The target was a SigE family RNA polymerase sigma factor from Actinomycetes.

Target sequence: MSHRDDDFVAYVDARGATLLRIARLLTAGDRHAAEDLVQTTLEKAYVAWPRIKRHDTQDAYVRSIMTRSAIDRTRRRQRRGEVLTDTVPESAHAPDGPEERDAVWSVLAALSARQRAVLVLRYYEDLSEAQIADALGCSPGTVKAHASRGVALMRELLADPSDLDATGPNR

Starting nanobody, numbered sequentially along the chain: QLQLVESGGGLVQAGGSMRLSCAASRNVAGLVVGWHRQAPGKQRELVAKILLGITYYADSVKGRFTISRDNTKNTVYLQMNSLKVEDTAVYYCAARDLDEGVDYWGQGTQVTVSS

A model of the two together, with the target as the first chain:
């Protein structure tokens, strides 16, 4: 077993759960797509691992791989005739889930893949606009535009009081 | 398992300010987190919620209350300004894990606004 393999395994042990949580957000709650995204990300990261010269850049490389792969996955599904739109679909795709789908997953599904990636990187990973631009390979102005449109759409959809606005179990 | 502990409540004069904290036992950045309140003799009501930095507020608190999150501390805050006697209630922090569909609730913190 090579030294590289041990170092990579340690990274996966430390970060794997966080990567899966990010992937679930990036795929709008599609658990199978999220698991596939993590697997694809880790396969690509493993190939690139000898070129990642500093420990403090490992997260940035893996994050960039994952977010770009999530965007590319949406593009490939569109080419195969699996239509995904930027509008709220009448019937959201929902593979396997709990007995009832949380309305918030539907809100996330209404975002474009780029809008979701920007919001996840900004608010889950606390990245700056410049860091997001670097991770996605686009300009900071593009990041700002996706963030602005994504935030506006989420605010509109979250105004629906169907999540957490239930009275809860303690009435 | 997720535990939520509220703090920061107490007595405050009308027109005053107060900040509530909700400390979580693990990272809540990917969860829907909200504040609810229950005044004596009334049903519990949603005050504010946050997901991925996007916020929602009940009409009764818009412009006066601000929800925010500090991921480094696993903590969600409710900044309450221009407090009114009508804001008197027990305030509860709640979080929903979107993957599990399970709600977690804190035990609450009392906020009392005196005239």

Nothing here was measured; every structure and every effect on binding is a prediction.

## Arg96Gly

Arg96, in the binder's CDR3, formed a salt bridge with target Asp102. Against the starting parent, the Arg96Gly variant lost on predicted affinity. It could not be placed reliably on the target. Glycine removed the side chain altogether and may also have loosened the loop.

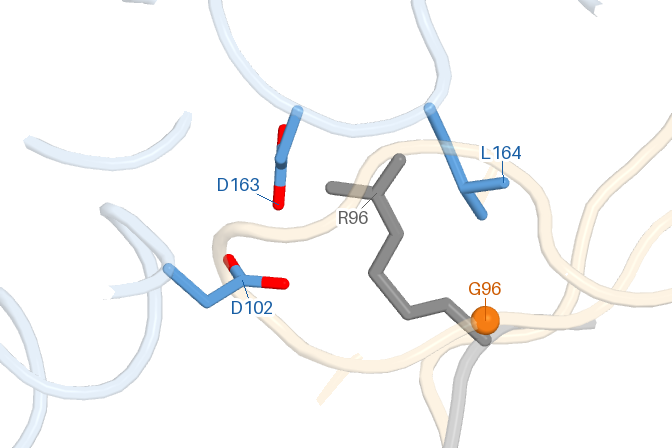
Arg96Gly laid onto the parent's pose, with the old side chain gray, the new residue orange, and target Asp102, Asp163 and Leu164 blue. Here and below, any dashes link polar atoms that lie close in one sampled model; a bond that most other predictions lack is treated as absent in the text.

## Leu51Phe

Leu51, in CDR2, rested against target Val104 and Met154. Relative to the parent, Leu51Phe was predicted to bind far better, and it became the new parent. The ring kept both contacts and also reached target Leu108, probably filling this hydrophobic patch between helices more completely.

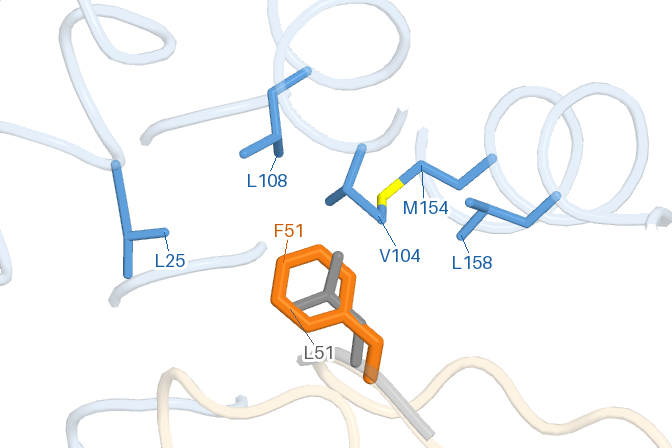
Leu51Phe with target Val104, Leu108 and Met154.

## Lys49Asp

Lys49, in CDR2, made a salt bridge with target Asp163 and a hydrogen bond to the backbone of target Asp160. Lys49Asp sharply lowered the binder's predicted affinity. No dependable pose emerged, but a carboxylate facing these acidic residues would likely turn attraction into repulsion.

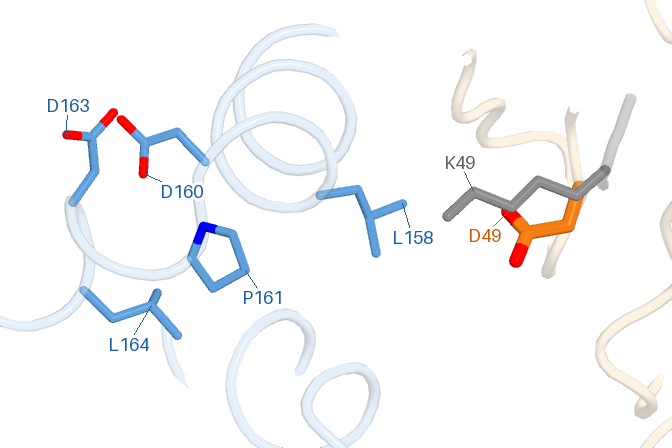
Lys49Asp near target Asp160, Asp163 and Leu164.

## Asp99Ser

Asp99, in CDR3, was salt-bridged to target Arg24. When Asp99Ser was introduced, the modelled complex was much weaker. Serine still touched that arginine but could not pair with its charge, which probably explains the loss. Binder Lys49 also gave up its hydrogen bond to the target's Asp160 backbone.

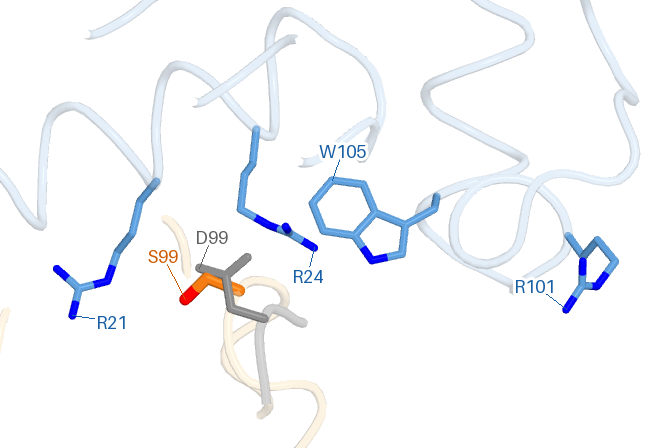
Asp99Ser with target Arg21 and Arg24.

## Tyr56Arg

Tyr56, in CDR2, lay against target Ala159 and hydrogen-bonded to its backbone. Applied to the parent, Tyr56Arg strongly disfavored predicted binding. Arginine touched target Leu158 and Ala159 and bonded to the Leu158 backbone instead, so the contacts alone do not explain the drop. A charged group may suit these nonpolar neighbors poorly.

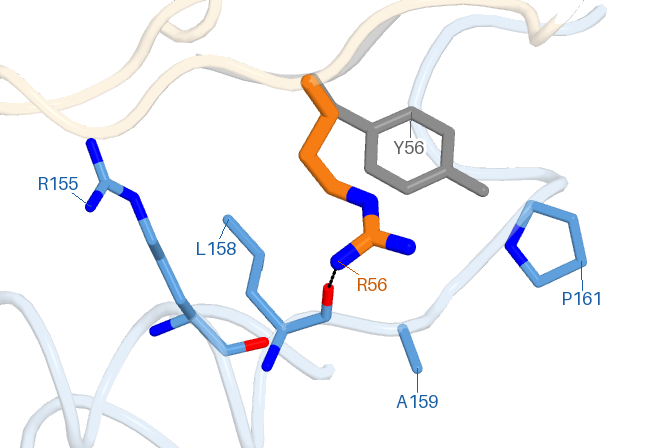
Tyr56Arg beside target Arg155, Leu158 and Ala159.

## Gly53Ile + Asp99Trp

Gly53, in CDR2, only grazed target Tyr123, while Asp99 in CDR3 paired with target Arg24. Taken together, Gly53Ile + Asp99Trp appeared in the prediction to disfavor binding heavily. The variant had no well-defined pose. Crowding at binder position 53 or the missing charge at 99 could each be responsible.

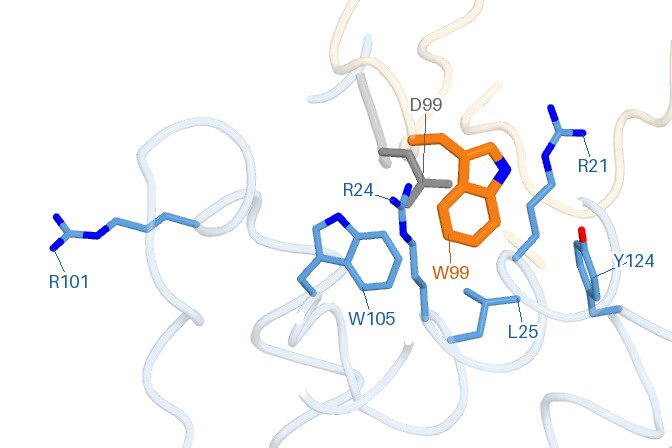
Asp99Trp, one mutation of the pair, with target Arg21, Arg24 and Trp105.

## Ala29Phe

Ala29, in CDR1, sat against target Tyr124. Against the parent, the Ala29Phe variant lost badly on computed affinity. Its placement was uncertain, but a likely reading is that a space suited to a methyl group could not take a phenyl ring.

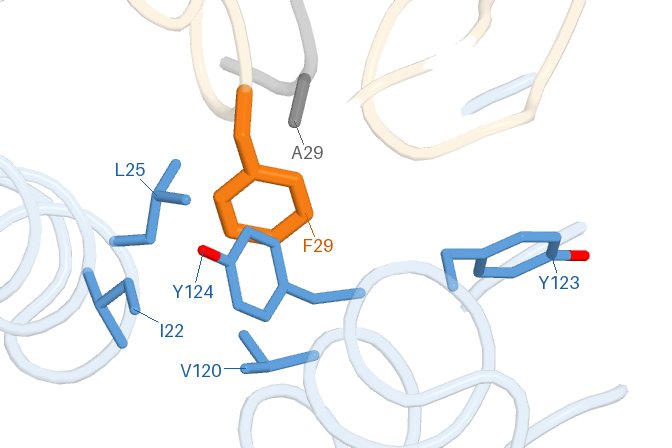
Ala29Phe among target Leu25, Tyr123 and Tyr124.

## Val33Glu

Val33, in CDR1, made only marginal contact with target Leu164. Relative to the parent, Val33Glu was expected to bind far worse. No reliable complex was obtained, and so faint a contact explains little. The charge may have disturbed the nanobody's own packing at the base of the loop.

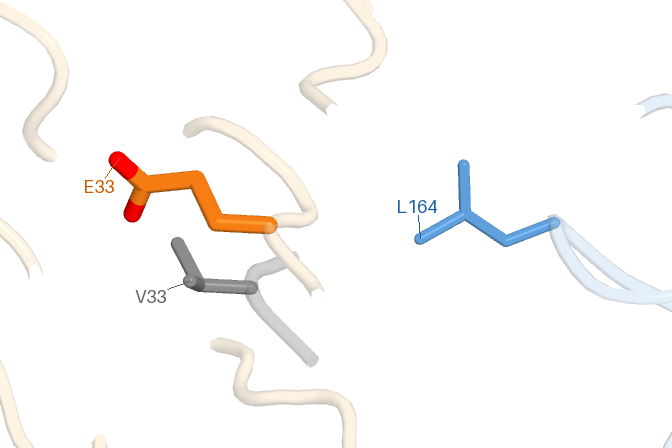
Val33Glu with target Leu164.

## Phe51Leu + Arg96Tyr

Phe51, in CDR2, contacted target Val104, Leu108 and Met154. In CDR3, Arg96 paired with target Asp102 and hydrogen-bonded to the target's Asp163 backbone. Phe51Leu + Arg96Tyr greatly lowered predicted affinity.

Leucine no longer reached target Leu108, tyrosine leaned on target Arg101, and binder Asn71 stopped packing against target Asp126. Undoing the earlier gain at position 51 could account for much of the loss, leaving the tyrosine's effect unknown.

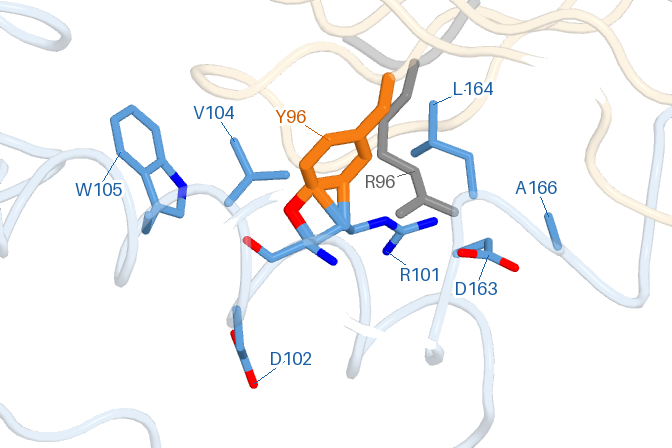
Arg96Tyr, one mutation of the pair, with target Arg101, Asp102 and Asp163.

## Tyr56Leu + Arg96Leu

Tyr56, in CDR2, held target Ala159 by packing and a backbone hydrogen bond, and Arg96, in CDR3, made polar links to target Asp102 and Asp163. When Tyr56Leu + Arg96Leu was introduced, the modelled complex was tighter, and this variant became the parent.

Binder Leu56 packed against target Leu158 and Ala159, binder Leu96 lay along target Glu100 and Arg101, and the pose shifted. Binder Lys49 traded its bond to target Asp160 for a salt bridge with target Glu100, and binder Leu98 reached target Arg101. Less favorably, binder Asp103 approached the like-charged Glu100, and binder Val32 and His36 left target Leu164. The gain may reflect the whole rearrangement, and neither leucine can be credited alone.

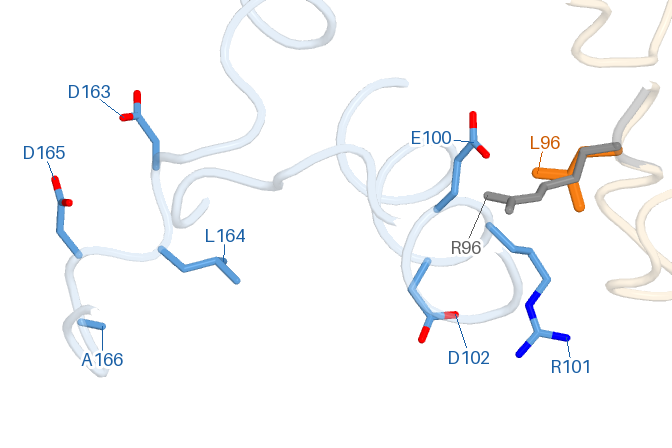
Arg96Leu, one mutation of the pair, with target Glu100, Arg101 and Asp102.

## Val32Glu

Val32, in CDR1, packed against target Val104. Applied to the parent, Val32Glu was computed to disfavor binding strongly. Glutamate hardly reached that valine, so it probably sacrificed a hydrophobic contact while bringing negative charge toward target Glu100.

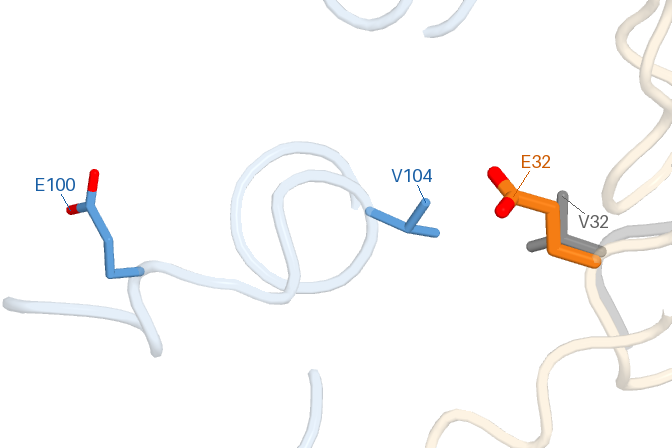
Val32Glu with target Glu100 and Val104.

## Gly101Pro

Gly101, in CDR3, just brushed target Arg101. Taken on its own, Gly101Pro appeared binding-neutral in the prediction and was not kept. Proline made the same glancing contact, suggesting that this position contributed little to the interface.

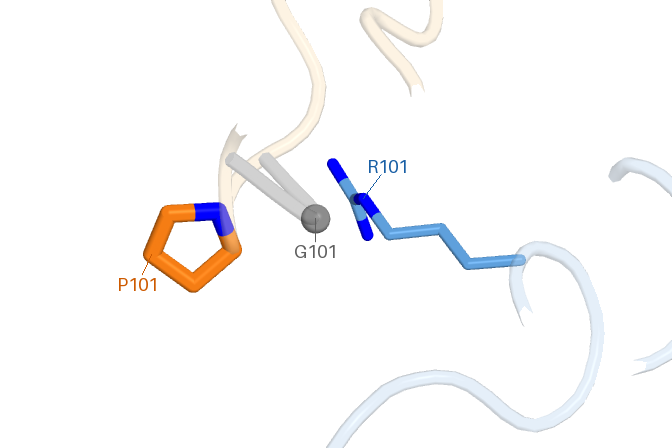
Gly101Pro near target Arg101, with the parent laid onto the variant's pose.

## Gly53Ser

Gly53, in CDR2, still lay just within reach of target Tyr123. Against the parent, the Gly53Ser variant lost heavily on predicted affinity. It gave no trustworthy pose. Since serine is small, the loop may need either a backbone conformation that favors glycine or a space free of any side chain.

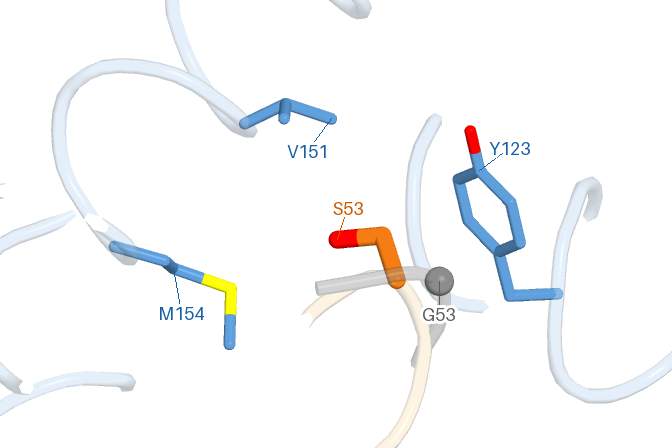
Gly53Ser with target Tyr123, Val151 and Met154.

## Phe51Tyr

Phe51, in CDR2, occupied the patch formed by target Val104, Leu108 and Met154. Relative to the parent, Phe51Tyr was predicted to bind much worse. Tyrosine kept the other contacts but, like leucine, missed Leu108. Its hydroxyl was probably costly to bury in so nonpolar a site.

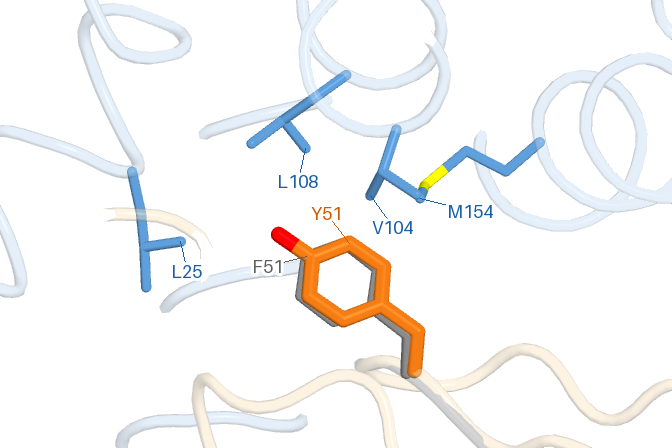
Phe51Tyr among target Leu25, Val104, Leu108 and Met154.

## Gly53Gln

Gly53, in CDR2, had only its faint contact with target Tyr123. Gly53Gln cut the binder's computed affinity steeply. The pose was again unresolved. As with serine, and isoleucine in the earlier pair, the result fit a need for glycine in this turn.

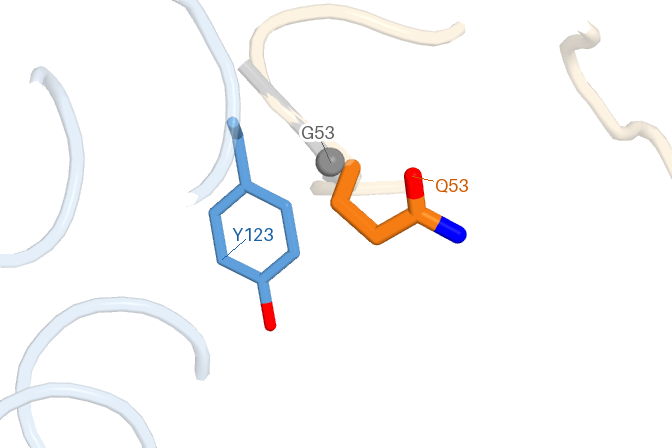
Gly53Gln beside target Tyr123.

## Ile54Ala

Ile54, in CDR2, lay across target Val151, Met154 and Arg155. When Ile54Ala was introduced, the predicted complex was tighter, and the variant became the parent.

Alanine touched only target Met154. Binder Lys49 lost its salt bridge to target Glu100, and binder Asp99 stopped packing against target Arg24 while keeping the charge pair. These losses do not explain a gain, though a smaller side chain may have let the loop settle against the helix with less strain.

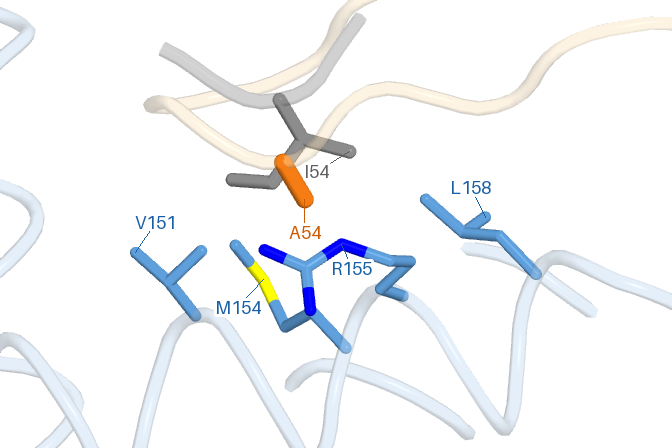
Ile54Ala with target Val151, Met154 and Arg155.

## Gly101Pro on the Ala54 parent

In this parent too, CDR3 Gly101 scarcely met target Arg101. Applied here, Gly101Pro was predicted to be roughly binding-neutral and was not carried forward. Proline stayed peripheral. Binder Lys49 regained its salt bridge to target Glu100, and binder Asp97 gained one to target Arg21 plus a backbone hydrogen bond to target Arg101, all without a clear net benefit.

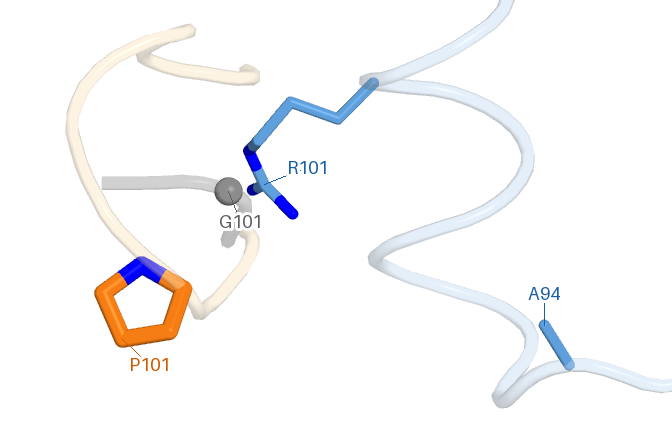
Gly101Pro with target Ala94 and Arg101.

## Lys49Val

Lys49, in CDR2, now rested against target Leu164. Taken on its own, Lys49Val appeared to disfavor modelled binding severely. Valine made no consistent target contact, and binder Leu52 came away from target Tyr123. Lysine's reach, and perhaps its charge near an acidic surface, likely mattered; neither valine nor aspartate offered them.

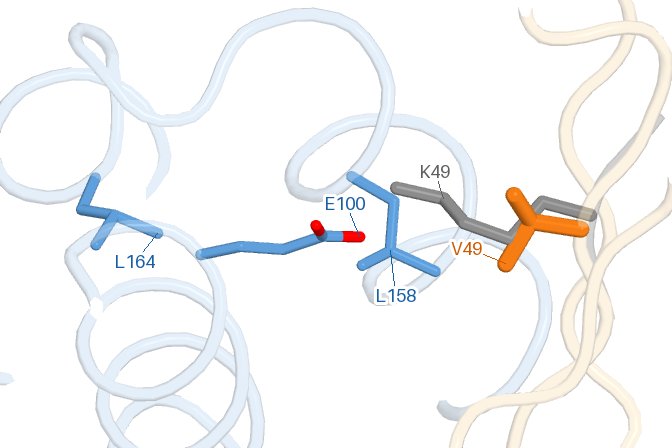
Lys49Val with target Glu100, Leu158 and Leu164.

## What the predictions favor

The best design carried Leu51Phe + Ile54Ala + Tyr56Leu + Arg96Leu. It was predicted to bind far better than the starting nanobody, with a confidently modelled interface.

Final sequence: QLQLVESGGGLVQAGGSMRLSCAASRNVAGLVVGWHRQAPGKQRELVAKIFLGATLYADSVKGRFTISRDNTKNTVYLQMNSLKVEDTAVYYCAALDLDEGVDYWGQGTQVTVSS

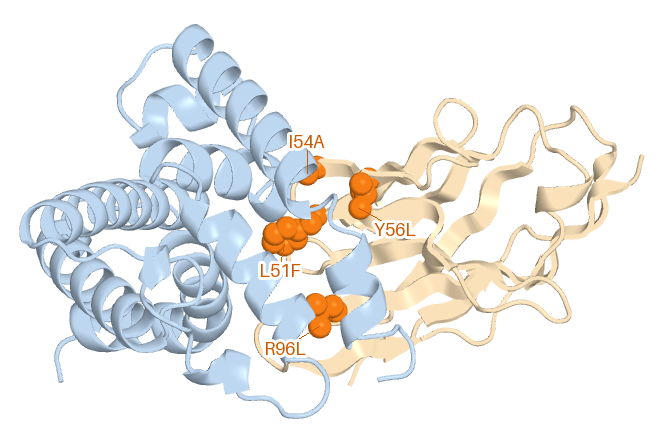
The whole final complex, with the target pale blue, the binder pale orange and the side chains that differ from the start as orange spheres.

The predictions favor a hydrophobic center, with binder Phe51 on target Val104, Leu108 and Met154, supported by binder Val32. In CDR2 they prefer lysine at 49, glycine at 53 and alanine over isoleucine at 54. Leucines at binder positions 56 and 96 are favored as a pair, and position 99 appears to need an acidic side chain facing target Arg21 and Arg24.

Other modelled contacts were never varied. Binder Leu98 lay on target Val104 and Trp105, binder Leu52 lay on target Tyr123, and framework Arg69 and Asn71 hydrogen-bonded to that tyrosine's backbone.

On the binder, the predictions argue against a hydroxyl on the ring at 51, a bulky ring at 29, acidic residues at 32, 33 or 49, arginine at 56, glycine at 96 and adding a side chain at 53.